# Substitutions in a minibinder against a bacterial DUF1285 domain-containing protein

A phenylalanine on a helix, surrounded by leucines and a valine, marked the site studied on this bacterial DUF1285 domain-containing protein. Arginines, a glutamate and a loop proline bordered this nonpolar surface. All structures and effects on binding described here came from computational models of the complex and were not measured.

Target sequence, possibly a single domain of the protein: MKSIADFSVLRIKDEAYDIVIKHDGAWWHEGVPIKRSALVRLFNTVLRYDGEKDEYWLVTPAEAGRIKVEDVPYVITDFYNENGTLYLVTNLGKEIAVSDQNPIEVCEDKVTQMMLPYVDTGGGLKARLGRAVYYKLIDTAQEKEAGRWYITSAGQDFLIGTINDDT

Starting minibinder, 66 residues: MYYELLNVDIKKSKRPGYSIADYAIKFDDDDYIYRFTTEFPDSVTNVEDYLLQAAIRFFLKYGLNQ

Predicted starting complex, target first:
Amino acid sequence: MKSIADFSVLRIKDEAYDIVIKHDGAWWHEGVPIKRSALVRLFNTVLRYDGEKDEYWLVTPAEAGRIKVEDVPYVITDFYNENGTLYLVTNLGKEIAVSDQNPIEVCEDKVTQMMLPYVDTGGGLKARLGRAVYYKLIDTAQEKEAGRWYITSAGQDFLIGTINDDT
Amino acid sequence: MYYELLNVDIKKSKRPGYSIADYAIKFDDDDYIYRFTTEFPDSVTNVEDYLLQAAIRFFLKYGLNQ
């Protein structure tokens, strides 16, 4: 787990940058969406999570500043299976193999309060399954206890959902 | 690749212990090539990462005016 105190930076800002990562993974700067995906990807390279304070930072050699994140910085937009391992794909194209070393965890979405699967993409920067992707994944899952749904990846079972109403 | 660092040209700074880099960043959606000059201490071990991170501060300040 990294903390902002671990970074060598000339200036740590008291005030946050006016940047928000919205629930859908979009970046907004000064209340306007950043439409250029290449710029978002460049900013993402300096995104860091302070697990001690539960804060998100953009960290460069000259300066570090907090940003706001509505839930988590990334959204899982696709998945596939390969050789018995489930891979999750983020909205920025990163692929995450689900295993005991990088498990799915069912957590409460801070915005919707829905219980959804999450995965750590590295350094505490988490991704949430998008709702459409979640429903597609749960269609492939096994109910092992009443209302508890599991998938198998890398020889292990992971809880991905509890009973939902039929919609 | 969504962006790349180009045309890095490094020379000694007038300030002892420092170097100056001229460089450019090209984005894959490329109507733009952004050119920069950055002074950095000679102690920097990964110059390309340093230059990319220095350029990010420009985009944090001015990026939506492109």

In the starting model, the binder's helix laid Ile56, Phe59 and Leu60 around target Phe43, while its strands brought Tyr3 and Phe27 against target Leu42. Each mutant was made from, and compared with, the best design available at that point, called the parent.

1. Tyr3Arg replaced a residue in the binder's first strand that rested against target Leu42. The mutant was expected to be a weaker binder than the parent and was set aside. It could not be placed reliably on the target, so the contacts of the arginine were unknown. A flexible, charged side chain was probably a poorer partner for leucine than an aromatic ring.

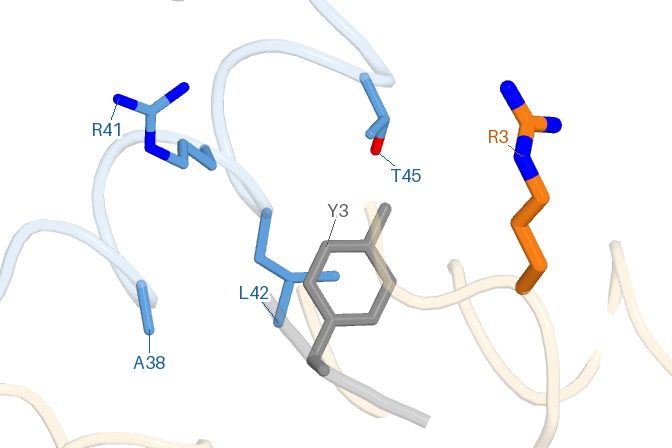
Tyr3Arg overlaid on the parent's pose, with the old side chain in gray, the new one in orange, and target Ala38, Arg41, Leu42 and Thr45 in blue. These views use one predicted model apiece and draw its polar contacts as dashes; the text counts only contacts that most of the models share.

2. Leu60Tyr altered a binder helix residue that touched target Tyr17, Phe43 and Leu58 and made a backbone hydrogen bond to target His29. Computed binding went down, and the parent was kept. No dependable model of the complex emerged. The longer, more rigid tyrosine may have fitted poorly in a space that accommodated leucine.

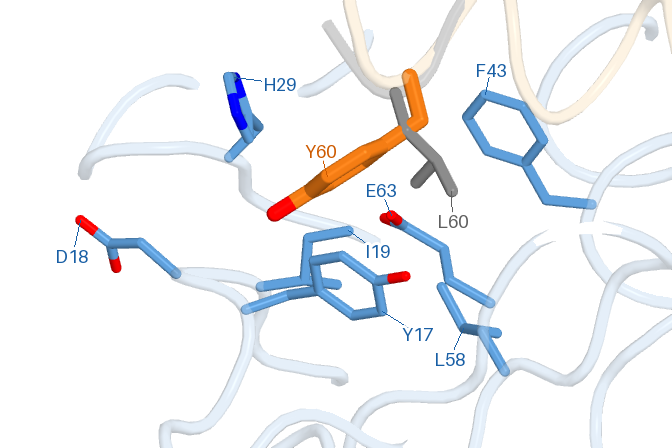
Leu60Tyr with target residues including Tyr17, His29, Phe43 and Leu58.

3. Tyr50Gln exchanged a ring on the binder's helix that lay against target Pro61. The prediction was for a weaker binder, with an uncertain position on the target, so Tyr50 stayed. Aromatic faces often stack well on proline rings, and glutamine presumably could not supply an equivalent surface.

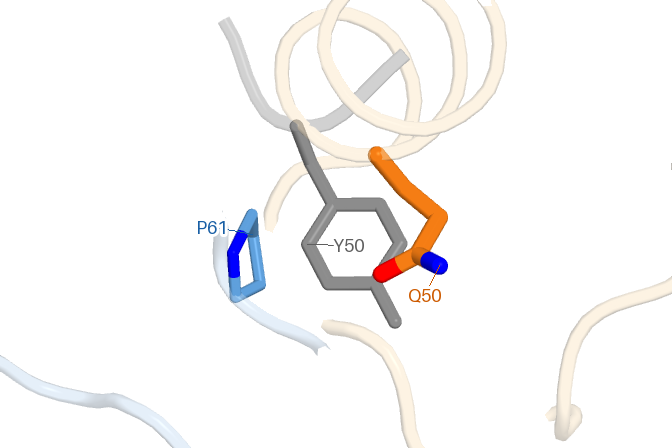
Tyr50Gln beside target Pro61.

4. Phe59Val changed a binder helix residue in contact with target Leu39, Leu42 and Phe43. This substitution lowered computed binding and was not retained. The bound arrangement was unresolved. Although valine is hydrophobic, it was probably too short to cover the same patch, and its branching near the backbone is also less favorable in a helix.

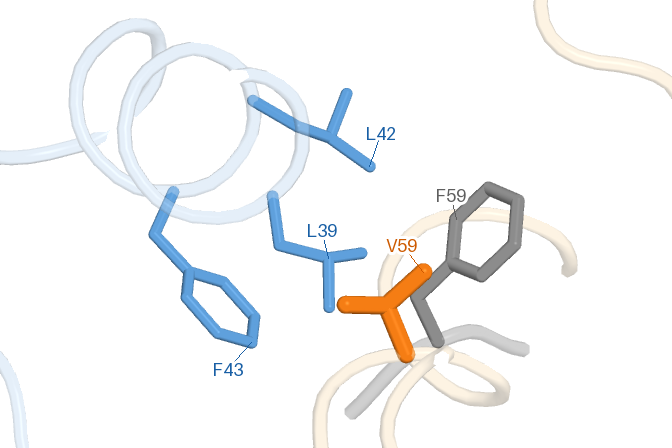
Phe59Val with target Leu39, Leu42 and Phe43.

5. Phe27Asp placed an acid in the binder's third strand, where phenylalanine had met target Ala38 and Leu42. A weaker binder was expected, and the parent stood. The model offered no trustworthy contacts, but a likely cost was placing a carboxylate, which prefers water, against nonpolar side chains.

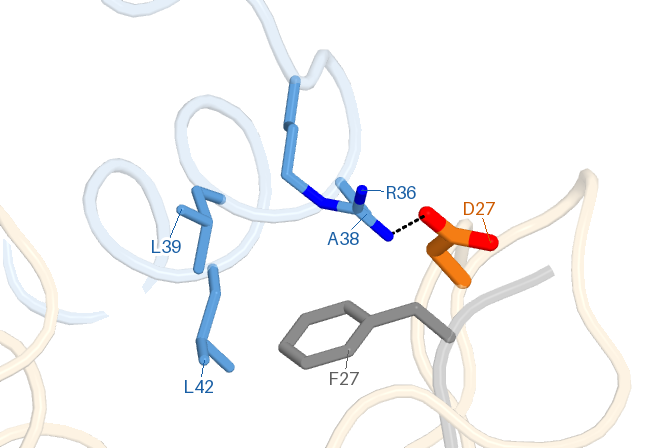
Phe27Asp with target Arg36, Ala38, Leu39 and Leu42.

6. Gln53Asp substituted a binder helix residue that lay against target Val46 and Pro61. Computed binding fell, so glutamine was retained. How the mutant would sit on the target remained unclear. Glutamine can use its methylene groups for nonpolar contact, whereas aspartate is shorter, charged and less suited to a helix, and any of these differences could have mattered.

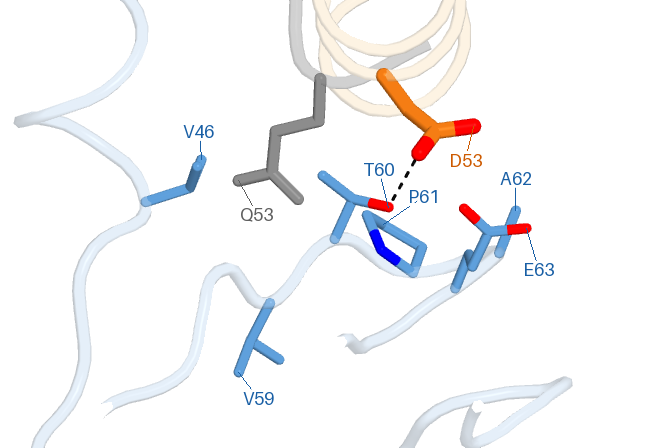
Gln53Asp with target Val46 and the stretch from Val59 to Glu63.

7. Asp29Ser changed a binder loop residue that formed a salt bridge with target Arg36. The mutant was predicted to bind more weakly and was dropped. Its placement was too uncertain for contacts to be assigned. The simplest interpretation was that neutral serine could not replace the charge pairing with the arginine.

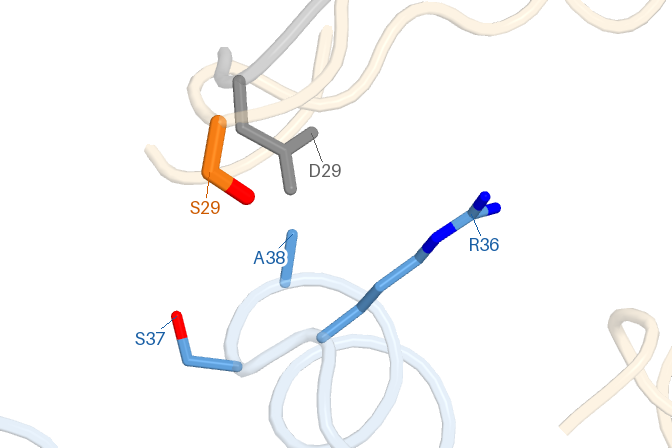
Asp29Ser near target Arg36, Ser37 and Ala38.

8. Phe59Asp returned to the binder ring that covered target Leu39, Leu42 and Phe43. Computed binding went down sharply, and the starting design remained the parent. No reliable complex was obtained. The loss exceeded that with valine, plausibly because aspartate both removed the large nonpolar surface and brought a charge to a hydrophobic patch.

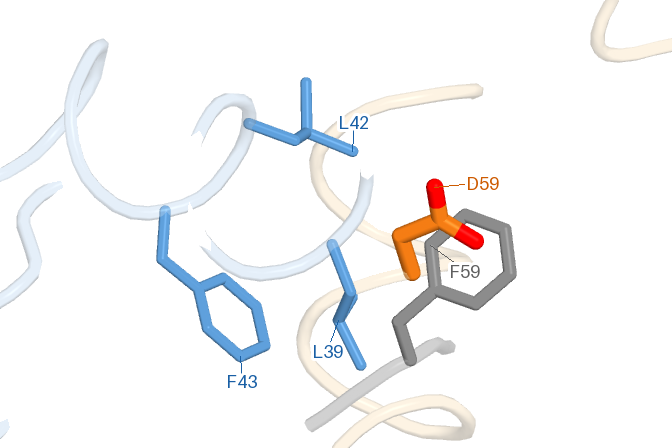
Phe59Asp with target Leu39, Leu42 and Phe43.

9. Lys14Asp reversed the charge of a binder loop residue that had no consistent contact with the target. This mutant was expected to be a much stronger binder and became the parent. Asp14 made no consistent contact either, but binder Tyr3 now reached target Arg41, and binder Leu64 met target Phe43. The contacts at position 14 therefore did not explain the gain. An indirect effect on the binder's conformation or overall charge was possible.

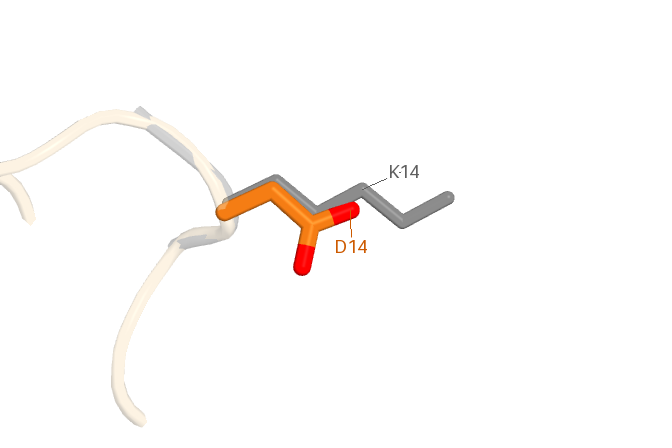
Lys14Asp, with the earlier binder overlaid on the new pose and no target residue near enough to be shown.

10. Phe58Tyr added a hydroxyl to a binder helix residue that did not regularly touch the target. Computed binding declined relative to the Asp14 parent, which was kept. Tyrosine likewise made no lasting contact, leaving the result without an explanation at the interface. The hydroxyl may have disturbed the binder's own packing.

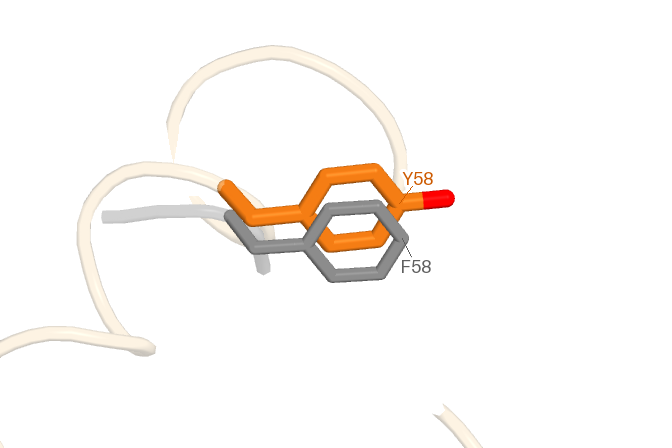
Phe58Tyr, with no target residue within drawing distance.

11. Arg57Pro replaced a binder helix residue that touched target Ala62 and formed a salt bridge with target Glu63. Computed binding went up markedly, and the mutant, carrying both Asp14 and Pro57, became the parent. The salt bridge was gone, and the proline sat against target Thr60 and Glu63. Proline usually destabilizes helices, but here its compact ring may have fitted the target closely enough to outweigh both that cost and the lost charge pair.

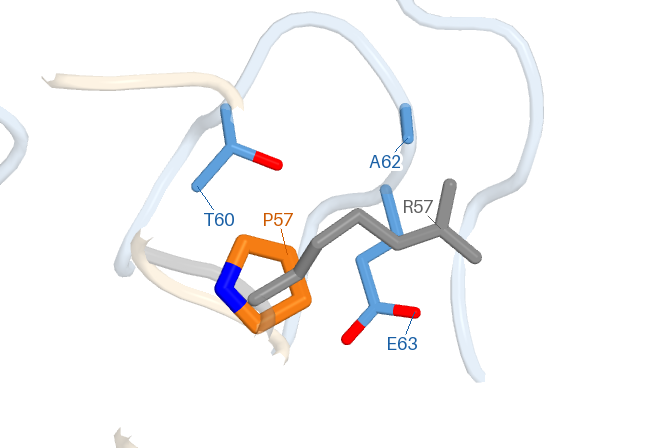
Arg57Pro with target Thr60, Ala62 and Glu63.

12. Phe59Asn put a neutral amide in place of the binder ring lying on target Leu39, Leu42 and Phe43. The result was predicted to be a much weaker binder and was discarded. Asparagine only grazed target Leu39 and Phe43, and the binder moved. Its Ala54 reached target Pro61 and its Leu60 reached target Ile19 and His29, while its Tyr2 and Tyr3 parted from target Arg41. Together with the valine and aspartate mutants, this suggested that position 59 needed both bulk and nonpolar character.

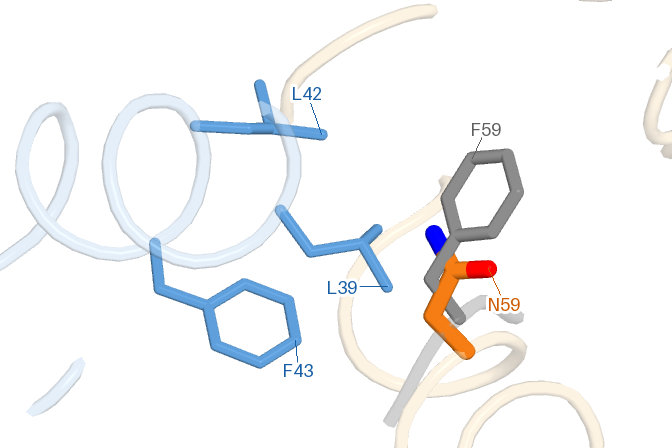
Phe59Asn with target Leu39, Leu42 and Phe43.

13. Tyr3Phe removed the hydroxyl from a binder strand residue that, in this parent, contacted target Arg41 and Leu42. Computed binding was essentially unchanged, and the parent was retained. Phenylalanine kept both contacts, although binder Asp30 no longer leaned on target Arg36. Set beside the arginine mutant, this implied that the ring was the useful part of Tyr3.

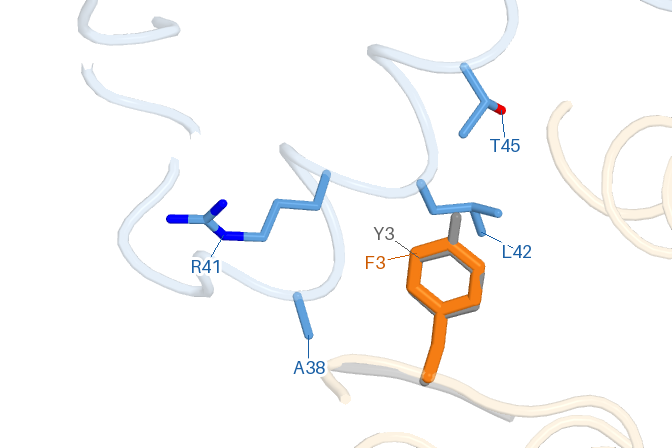
Tyr3Phe with target Ala38, Arg41, Leu42 and Thr45.

14. Gln66Tyr changed the binder's C-terminal residue, which only brushed target Val32. The mutant was expected to bind about as well as the parent and was not adopted. Tyrosine found no stable partner on the target, and binder Leu52 lost contact with target Leu42. The terminal side chain probably contributed little in either form.

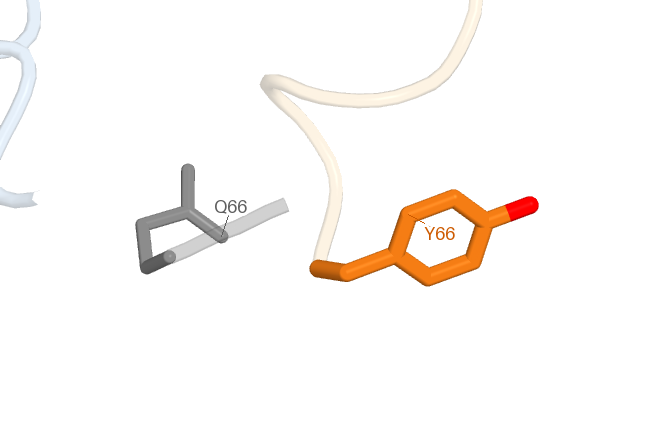
Gln66Tyr, with the parent overlaid on the mutant's pose and no target residue close enough to appear.

15. Phe27Arg introduced a positive charge where the binder's ring contacted target Ala38, Leu39 and Leu42. Computed binding dropped steeply, so Phe27 stayed. The arginine made no persistent contact, and the binder shifted. Its Tyr3 left target Arg41 and Leu42 for Leu39, and its Asp30 stopped resting on target Arg36. Binder Gln53 gained a hydrogen bond to target Thr45, and binder Ala54 met target Pro61. These additions apparently could not offset the lost nonpolar packing, and repulsion from target Arg36 may have contributed.

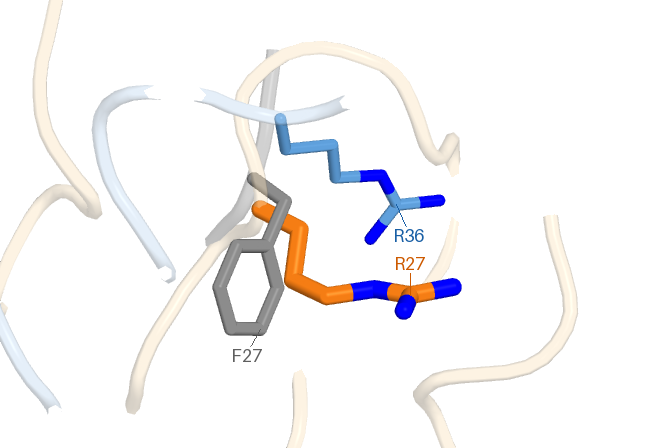
Phe27Arg and target Arg36, with the parent overlaid on the mutant's pose.

16. Tyr2Phe altered a binder loop residue that lay against target Ala38 and Arg41 and formed a hydrogen bond to the latter. Computed binding held about level, and the parent was kept. The ring still touched both residues, without the hydrogen bond. That bond seemed to add little, perhaps because water could satisfy the arginine equally well.

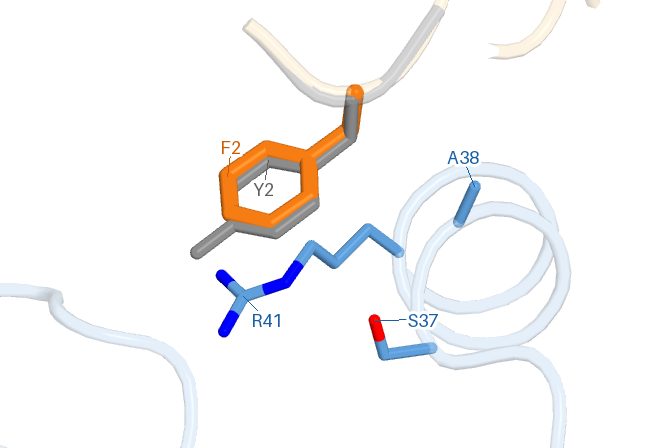
Tyr2Phe with target Ser37, Ala38 and Arg41.

17. Phe27Tyr added a hydroxyl to the binder ring seated against target Ala38, Leu39 and Leu42. The mutant was expected to be a far weaker binder and was not carried forward. Tyrosine touched the same residues, and binder Asp29 gained a hydrogen bond to the backbone of target Ser37, but binder Leu52 and Phe59 both lost contact with target Leu42. Accommodating the hydroxyl may have loosened the neighboring packing. As with aspartate and arginine, a polar group appeared poorly tolerated here.

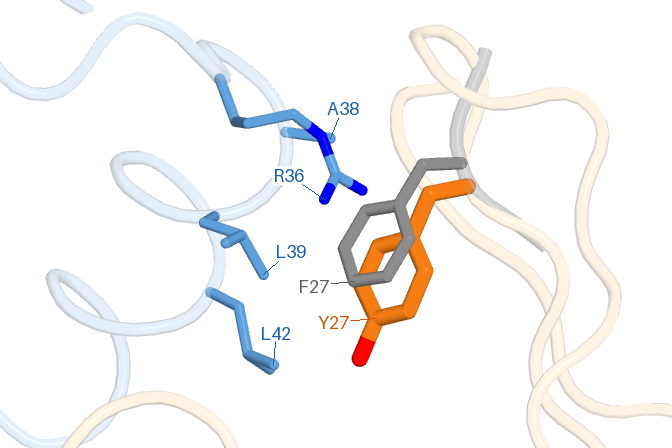
Phe27Tyr with target Arg36, Ala38, Leu39 and Leu42.

The best design overall was mutant 11, which combined Lys14Asp and Arg57Pro. It was expected to be a much stronger binder than the starting design, and its interface was modelled with confidence.

Final sequence: MYYELLNVDIKKSDRPGYSIADYAIKFDDDDYIYRFTTEFPDSVTNVEDYLLQAAIPFFLKYGLNQ

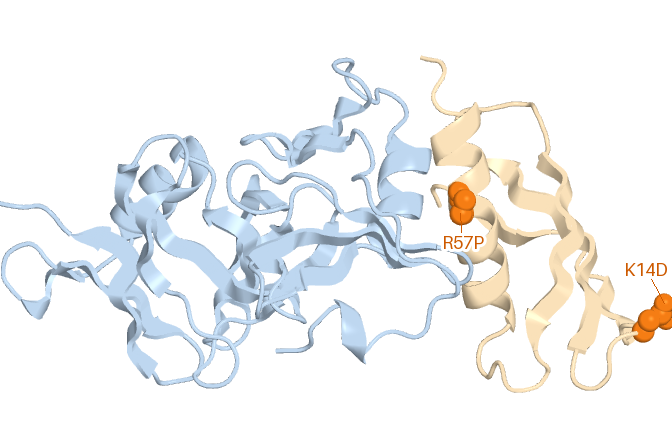
The whole final complex, with the target in pale blue, the binder in pale orange, and the side chains introduced by Lys14Asp and Arg57Pro as orange spheres.

The predictions favored a binder that covered target Leu39, Leu42 and Phe43 with closely fitting nonpolar side chains. Phenylalanine was preferred at binder positions 27 and 59 over every alternative tried, and leucine was preferred to tyrosine at position 60. Binder Leu52, Ile56 and Leu64 completed this surface in the model, although they were never substituted. Beside it, binder positions 2 and 3 accepted either tyrosine or phenylalanine against target Arg41.

Around that core, the models favored binder Tyr50 on target Pro61, binder Gln53 against target Val46 and Pro61, and an acid at binder position 29, which joined Asp30 in pairing with target Arg36. Compact proline was preferred to arginine at binder position 57, next to target Thr60 and Glu63. Aspartate was preferred to lysine at position 14, for reasons that direct contacts did not reveal. The changes to avoid, by these predictions, were shrinking binder Phe59, neutralizing Asp29, trading Tyr3, Tyr50 or Gln53 for the charged or smaller residues tried, and above all placing polar groups at positions 27 and 59, where even a single hydroxyl on Phe27 carried a large computed cost.